The binder, a nanobody, covers a mixed surface of strands, helices and loops on a bacterial DUF4391 domain-containing protein. Nonpolar side chains lie there among lysines, arginines and acidic loop residues.

Target sequence: MYGLPISTERKRQLPKKAIYAKFDLTTAQREGFDADVARIDIVAVVSSATIPALSEGVEVKEFYVLDVHMKRRKYDAKNILLLTRLIAQNMVFALRYEDQVQFAIFHTRLFTTAWQTAEQATLPLSGLNLDAVWENIVKAIGHIEVTDGQTLTEQIADNDQRAKLLAQIATLERKMANEKQPRRKREYFEQIKKLKEQI

Starting nanobody: EVQLVESGGGVVQPGRSLRLSCAASGFAVFLQVMHWVRQAPGKGLEWIGWIMLLGSTGYNPSLKSLVTISRDDSTNTLYLQMNSLRAEDTAIYYCARQAGPGYSRPLDYWGKGTLVTVSS

The predicted pose of the binder on its target:
């Protein structure tokens, strides 16, 4: 399943009723979750016990692959993020709709692949230990390049800060383009200049 | 609302066994990394062990032969079985929830603890 060794395979449903019974979800959260998610199954556990050739990491002892059977292809990402808050484990989500799969993973934020056929859906197990394997999976799903000397988390934070600054600059550039008063137009220009220095 | 309530403490004789309980509400214990920790009088916190999704456990090497962590998912209850108790096992015993996955995360919710006194 997903190119994983048979020793990793598991078959355990996480019942939605158990989640609703034990967590204080609002009616809106429960109804929104039910609209997107039909069923959740733990389908693999990757650890040094299930793959003896992989040693434990410093941070990652094991991770899980969860099949999330979706009721619709276009879902609200808040419902997948809810799972990441309710389940405090390292998880790879395989979002399934009909014969298609989208991988999703949370590492500071949610990353997803494009939809692909179940036949094509594989997870790489490259790395000498579980920290490396986990990091490589996050990088693969998120299309992340890590600069020498940075951790994955640091690189994601830098990418997010850059994206935030670029969005602020784009907003100010639109305001400046529409401004008719020369003094106010110059004020926008100086704000943009200051933000660009922070990139 | 997240709550953790330990119970089952009391006075026990040396050499006996005791099982502590931790009842949880506001979350599902089987979906979290849960810990047992103890504090002997006048001493710092001593980590006992954890339990993860699907029931895998890890223990403080100095306590591994004396303790077993388990849980009952249907009752949302965490357990600590302690065997061959000694006077040095006298402590307040806490259950705690880990804030997220991994080894380095802090424990964000704690119970009030239950006192175990091992005395003849």
């Amino acid at each position: 399943m997903y190119g994983l060794p048979i020793s990793t395979e598991r078959k355990r449903q996480l019942p939605k009723k158990a989640i609703y019974a034990k967590f204080d979800l609002t009616t809106a959260q429960r109804e929104g979750f039910d609209a997107d998610v039909a069923r959740i199954d733990i389908v693999a556990v990757v650890s040094s016990a299930t793959i003896p050739a992989l040693s434990e990491g410093v941070e990652v002892k094991e991770f899980y692959v969860l099949d999330v059977h979706m009721k619709r292809r276009k879902y609200d990402a808040k419902n997948i993020l809810l799972l990441t808050r309710l389940i405090a484990q390292n998880m790879v989500f395989a979002l399934r709709y009909e014969d298609q799969v989208q991988f999703a993973i949370f590492h500071t934020r949610l990353f997803t692949t494009a939809w692909q056929t179940a036949e094509q859906a594989t997870l790489p197990l490259s790395g000498l230990n579980l920290d490396a394997v986990w990091e490589n999976i996050v990088k693969a799903i998120g299309h992340i390049e890590v600069t020498d000397g940075q951790t994955l988390t640091e690189q994601i934070a830098d990418n997010d800060q850059r994206a935030k600054l670029l969005a602020q600059i784009a907003t100010l550039e639109r305001k400046m383009a529409n401004e008719k008063q020369p003094r106010r137009k110059r004020e926008y220009f100086e704000q943009i200049k200051k933000l660009k220095e922070q990139i | 609302e997240v709550q953790l309530v330990e119970s089952g403490g009391g006075v026990v004789q040396p050499g006996r066994s005791l099982r502590l309980s931790c009842a949880a509400s506001g979350f599902a214990v089987f979906l979290q990394v849960m810990h047992w920790v103890r504090q002997a009088p006048g001493k710092g916190l001593e980590w006992i062990g954890w339990i993860m999704l699907l029931g895998s456990t890890g223990y403080n090497p100095s306590l591994k032969s004396l303790v077993t962590i388990s849980r009952d998912d249907s009752t949302n209850t965490l357990y600590l079985q302690m065997n061959s108790l000694r006077a040095e096992d006298t402590a307040i015993y806490y259950c705690a929830r880990q804030a997220g996955p991994g080894y380095s995360r802090p424990l964000d919710y704690w119970g009030k603890g239950t006192l175990v006194t091992v005395s003849s």

All structures and binding outcomes here are computational estimates, and none has been measured. Residues are numbered sequentially along each chain, not by an antibody scheme, and every swap is in the binder.

## Mutant 1: Leu31 to Phe

Leu31, in CDR1, rests against the target's Leu14, Phe23 and Ile87 and shares a backbone hydrogen bond with Ala88. If it is swapped for Phe, binding is likely to be comparable, so the starting design stands.

The ring keeps these contacts and also reaches the target's Ile19 and Leu86. This nonpolar patch seems to have room for a larger side chain without rewarding it.

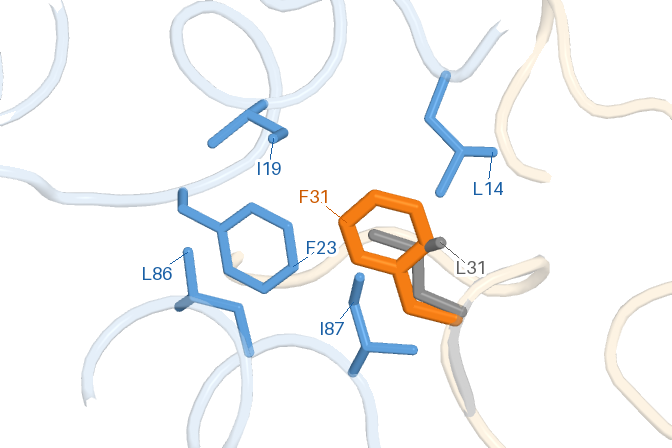
Leu31 (gray) to Phe (orange), with the target's Leu14, Ile19, Phe23, Leu86 and Ile87 in blue. The close-ups each come from a single predicted structure, whose polar contacts are dashed; some don't hold up in repeat predictions, and the text doesn't count them.

## Mutant 2: Leu53 to Met

Leu53, in CDR2, lies against the target's Ile42, Tyr64 and Gln89. Introducing Met is predicted to raise binding, and this becomes the best design so far.

Met touches the same residues. Its flexible, unbranched chain may settle among them more comfortably than the forked tip of Leu.

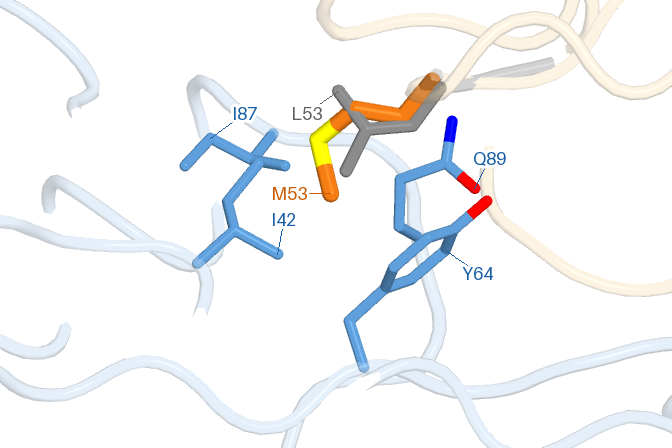
Leu53 to Met, beside the target's Ile42, Tyr64, Ile87 and Gln89.

## Mutant 3: Leu31 to Ile, Ser104 to Glu

Leu31 meets the target's Leu14, Phe23 and Ile87, while Ser104, in CDR3, hydrogen-bonds to the target's Glu59. Together, these swaps strongly disfavor predicted binding, and neither is kept.

Ile31 loses touch with Leu14, and Glu104 finds no stable partner. Branching near the backbone may suit position 31 poorly, and the new carboxylate may repel Glu59, but the effects cannot be separated.

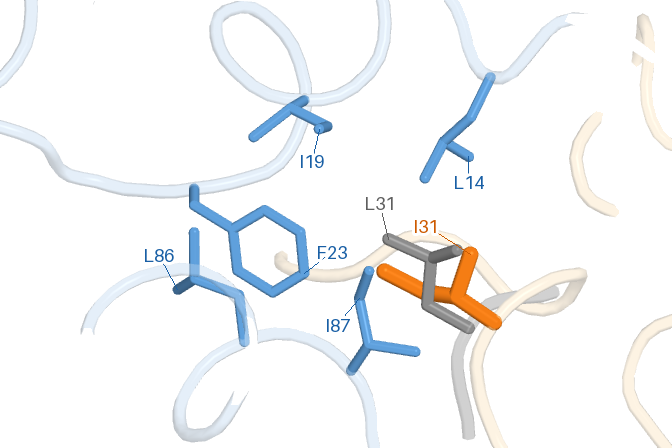
Leu31 to Ile, near the target's Leu14, Phe23 and Ile87.

## Mutant 4: Ser56 to Tyr

Ser56, in CDR2, hydrogen-bonds to the target's Glu62. In the calculations, Tyr appears to compromise binding severely, so Ser stays.

Tyr bonds to the target's Arg10 instead, and the backbone hydrogen bond between binder Tyr103 and target Glu59 disappears. The bulky ring may shift how the binder sits against the acidic loop.

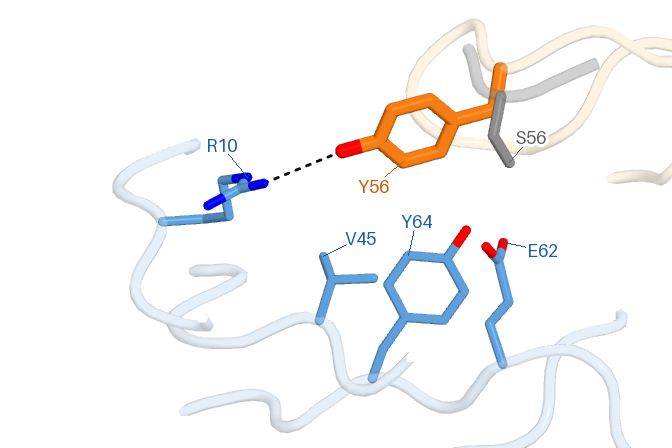
Ser56 to Tyr, with the target's Arg10, Val45, Glu62 and Tyr64.

## Mutant 5: Ala28 to Phe, Tyr103 to His

Ala28, in CDR1, touches the target's Lys22 and Phe23. Tyr103, in CDR3, lies along the target's Val58, Val60 and Lys61 and hydrogen-bonds to Glu56 and the Glu59 backbone. Compared with the best design so far, the pair produces tighter predicted binding, and both swaps are carried forward.

Phe28 has the same partners as Ala, and binder Phe30 now reaches target Arg12. His103 gives up Glu56 and the valines but keeps Lys61 and adds a hydrogen bond from its backbone to Glu59. A better seat on this loop may help, though this mutant alone cannot assign the credit.

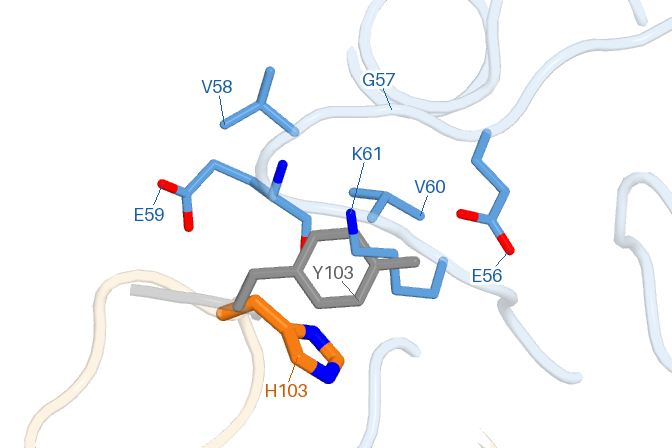
Tyr103 to His, along the target's Glu56 through Lys61.

## Mutant 6: Leu54 to Trp

Leu54, in CDR2, nestles among the target's strand residues Arg10, Ile42, Val45 and Tyr64. What Trp is expected to do to binding is weaken it, so Leu remains.

Trp gains the target's Arg12 but loses Tyr64, which suggests that the indole cannot sit where Leu does.

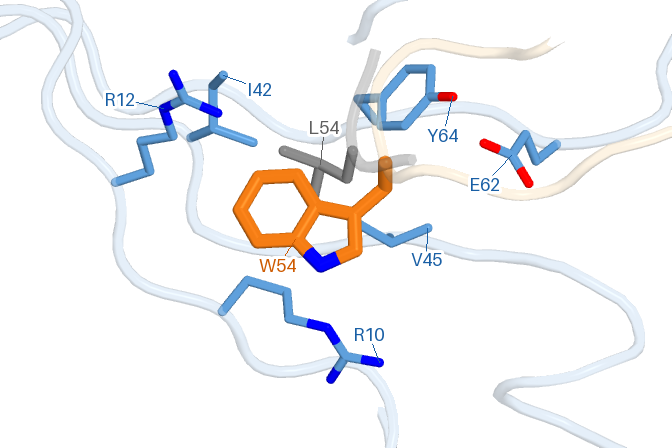
Leu54 to Trp, among the target's Arg10, Arg12, Ile42, Val45 and Tyr64.

## Mutant 7: Phe28 to Trp, Met52 to Arg

Phe28 contacts the target's Lys22 and Phe23, and Met52, in CDR2, leans on the target's Glu62. If both swaps are made, binding is likely to be about the same, and neither is adopted.

Trp28 extends to the target's Ala18 and Ile19. Arg52 adds target Lys61, which binder Trp50 no longer touches, and shows no salt bridge to Glu62. Binder Arg71 also ceases to crowd the like-charged target Arg12. Gains and losses may cancel.

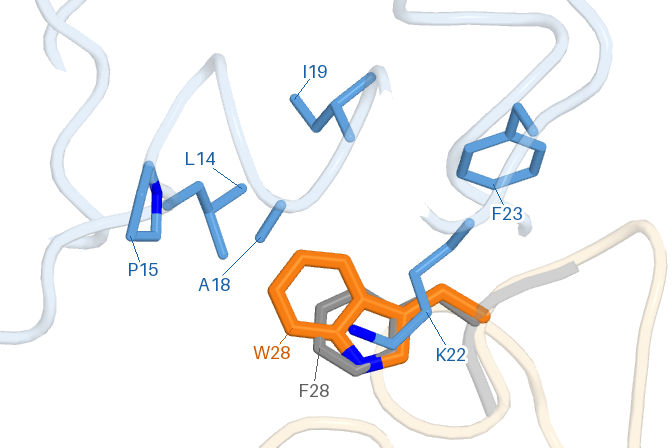
Phe28 to Trp, beside the target's Ala18, Ile19, Lys22 and Phe23.

## Mutant 8: Leu54 to Tyr, Gly100 to His

Leu54 sits on the target's Arg10, Ile42, Val45 and Tyr64, while Gly100, in CDR3, only grazes target Ala88. Introducing Tyr and His is predicted to lower binding sharply, and both are dropped.

Tyr54 keeps Leu's partners. His100 presses on the target's Arg85 and Ala88 and bonds to the backbone of Thr84 and Arg85. Binder Gln32 and Met52 also gain contacts, but Leu31 and His103 lose their backbone pairings with target Ala88 and Glu59, respectively. Bulk at either site may displace the loops.

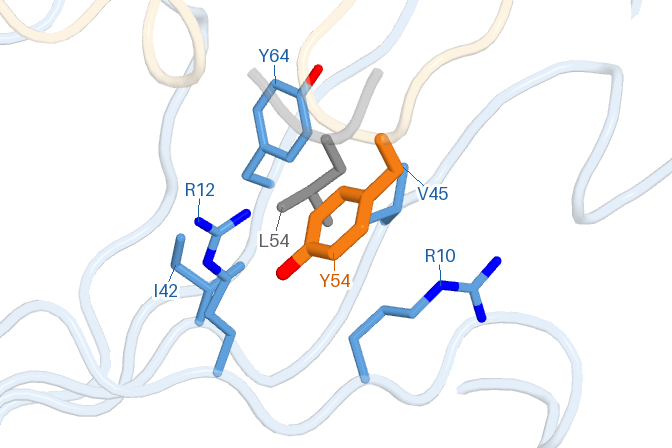
Leu54 to Tyr, with the target's Arg10, Arg12, Ile42, Val45 and Tyr64.

## Mutant 9: Ser104 to Arg

Ser104 hydrogen-bonds to the target's Glu59 through both its hydroxyl and its backbone. Arg at this position disfavors modelled binding, so Ser is retained.

Despite its complementary charge, Arg makes no lasting contact, and a bond from the binder's His103 backbone to Glu59 is lost. Binder Met52 picks up target Lys61, apparently too little to compensate. Glu59 seems to prefer a small, well-placed donor to a long side chain of either charge.

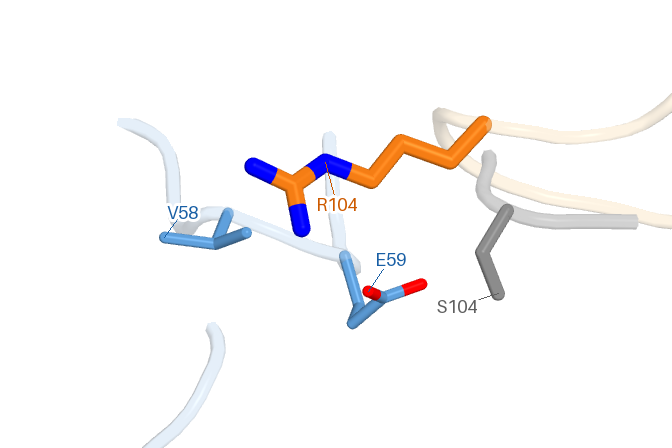
Ser104 to Arg, near the target's Val58 and Glu59.

## Mutant 10: Met52 to Leu

Met52 rests on the target's Glu62. By the prediction, Leu appears to compromise binding heavily, and it is set aside.

Leu still touches Glu62, so the contacts do not explain the drop.

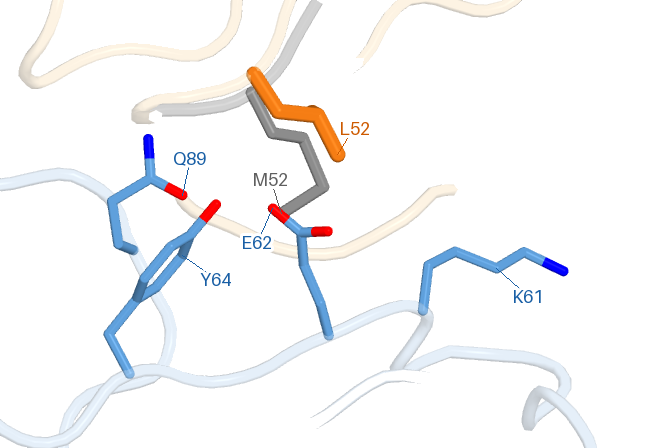
Met52 to Leu, with the target's Lys61, Glu62, Tyr64 and Gln89.

## Mutant 11: Gly100 to Tyr

Gly100 just brushes the target's Ala88. Compared with the best design so far, Tyr produces much looser computed binding, so Gly stays.

Tyr likewise makes only glancing contact, which leaves the cause unclear. The loop may need glycine's small size or backbone freedom, an idea that also fits mutant 8.

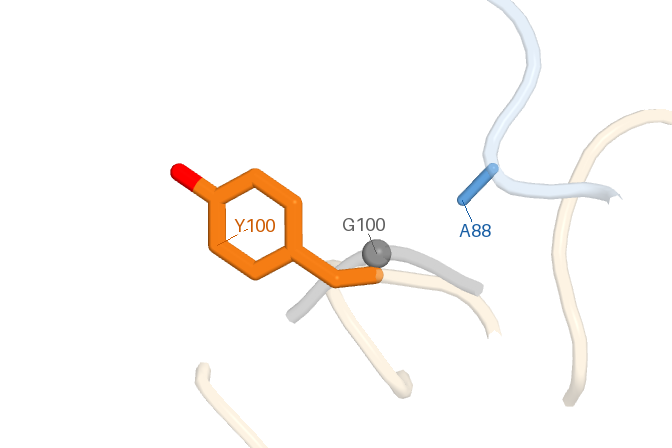
Gly100 to Tyr, next to the target's Ala88.

## Mutant 12: Pro101 to Thr

Pro101, in CDR3, lies across the target's Ala88, Gln89 and Asn90. The expected effect of Thr is to weaken binding, and the swap is not kept.

Thr preserves those contacts and adds a hydrogen bond to Asn90. Proline's ring restrains the backbone, which may be worth more here than the extra bond.

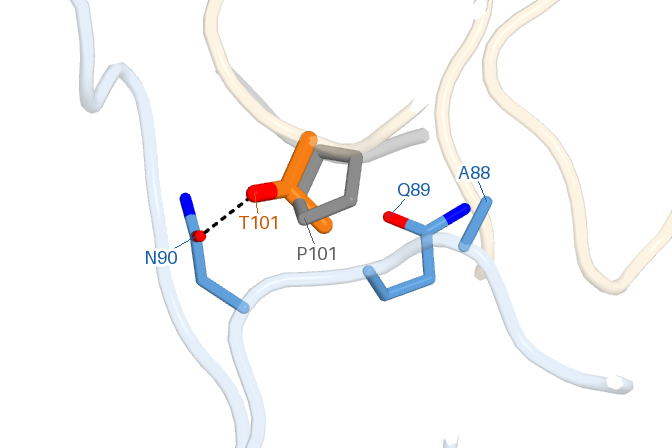
Pro101 to Thr, against the target's Ala88, Gln89 and Asn90.

## Mutant 13: Met52 to Leu, Met53 to Leu

Met52 touches target Glu62, while Met53 meets target Ile42, Tyr64 and Gln89 and bonds to Tyr64 through its backbone. If both become Leu, binding is likely to be far poorer, so the methionines remain.

The contacts are unchanged and offer no explanation. The result does agree with mutants 2 and 10, which favor Met over Leu at each position separately.

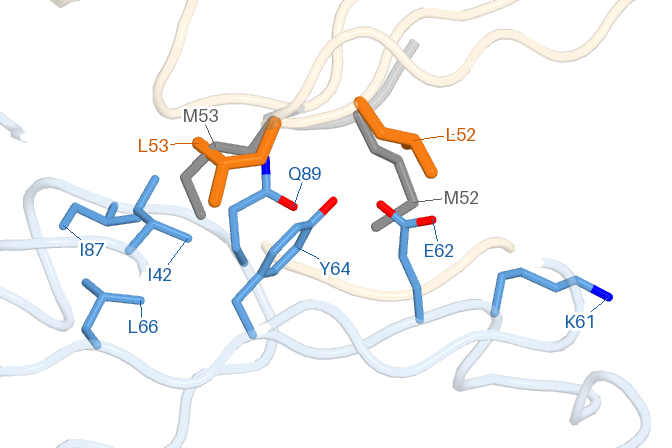
Met52 and Met53 to Leu, with the target's Ile42, Glu62, Tyr64 and Gln89.

## Mutant 14: Leu54 to Ile

Leu54 spans the target's Arg10, Ile42, Val45 and Tyr64. Its isomer Ile strongly disfavors predicted binding and is discarded.

Ile holds Ile42 and Tyr64 but loses Arg10 and Val45. Taken with the aromatic swaps, this suggests that the site selects for Leu's shape as well as its nonpolar character.

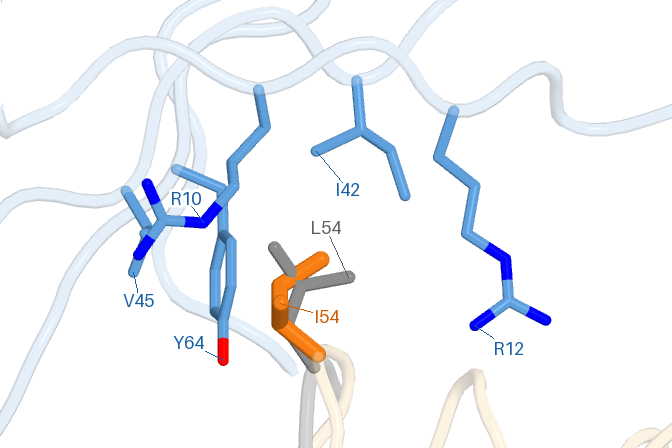
Leu54 to Ile, among the target's Arg10, Ile42, Val45 and Tyr64.

## Mutant 15: Phe28 to Ala

Phe28 lies against the target's Lys22 and Phe23. In the calculations, restoring the starting Ala appears to boost binding, giving a new best design so far.

Ala keeps the same partners, while the target's Arg12 now touches binder Leu54 in place of Phe30. A small side chain may let CDR1 settle more easily. Since Ala outperforms Phe here, the gain in mutant 5 points to His103.

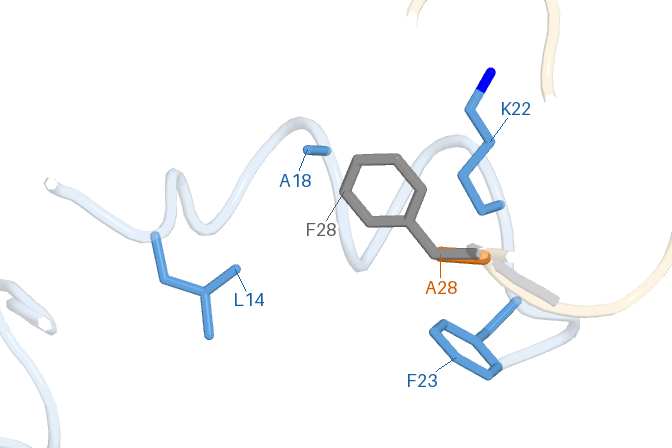
Phe28 to Ala, beside the target's Leu14, Ala18, Lys22 and Phe23.

## What this target wants

The best design overall is mutant 15: EVQLVESGGGVVQPGRSLRLSCAASGFAVFLQVMHWVRQAPGKGLEWIGWIMMLGSTGYNPSLKSLVTISRDDSTNTLYLQMNSLRAEDTAIYYCARQAGPGHSRPLDYWGKGTLVTVSS

It differs from the start by Leu53 to Met and Tyr103 to His. It is predicted to bind far better, and its interface is modelled with confidence.

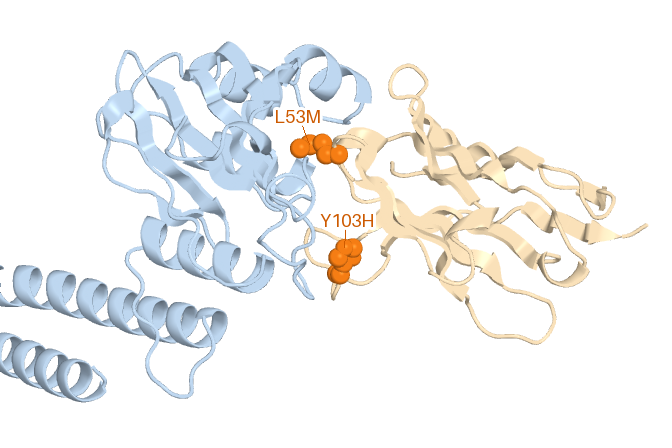
The final complex, with the target pale blue, the binder pale orange, and the side chains from Leu53 to Met and Tyr103 to His as orange spheres.

In CDR1, the predictions favor a small Ala28 against the target's Lys22 and Phe23. At position 31, Leu or Phe covers the target's Leu14, Phe23 and Ile87 while keeping the backbone bond to Ala88.

In CDR2, they favor flexible Met53 and compact Leu54 over the target's Ile42 and Tyr64, with Met52 and a small, polar Ser56 beside target Glu62. In CDR3, they favor Gly100 and Pro101 near target Ala88, followed by His103 and Ser104, which hydrogen-bond to target Glu59.

The predictions argue against Leu at 52 or 53, Ile or large rings at 54, bulk at 56 or 100, and long charged side chains at 104. On this surface, they favor close fit and intact backbone hydrogen bonds over simply touching more residues.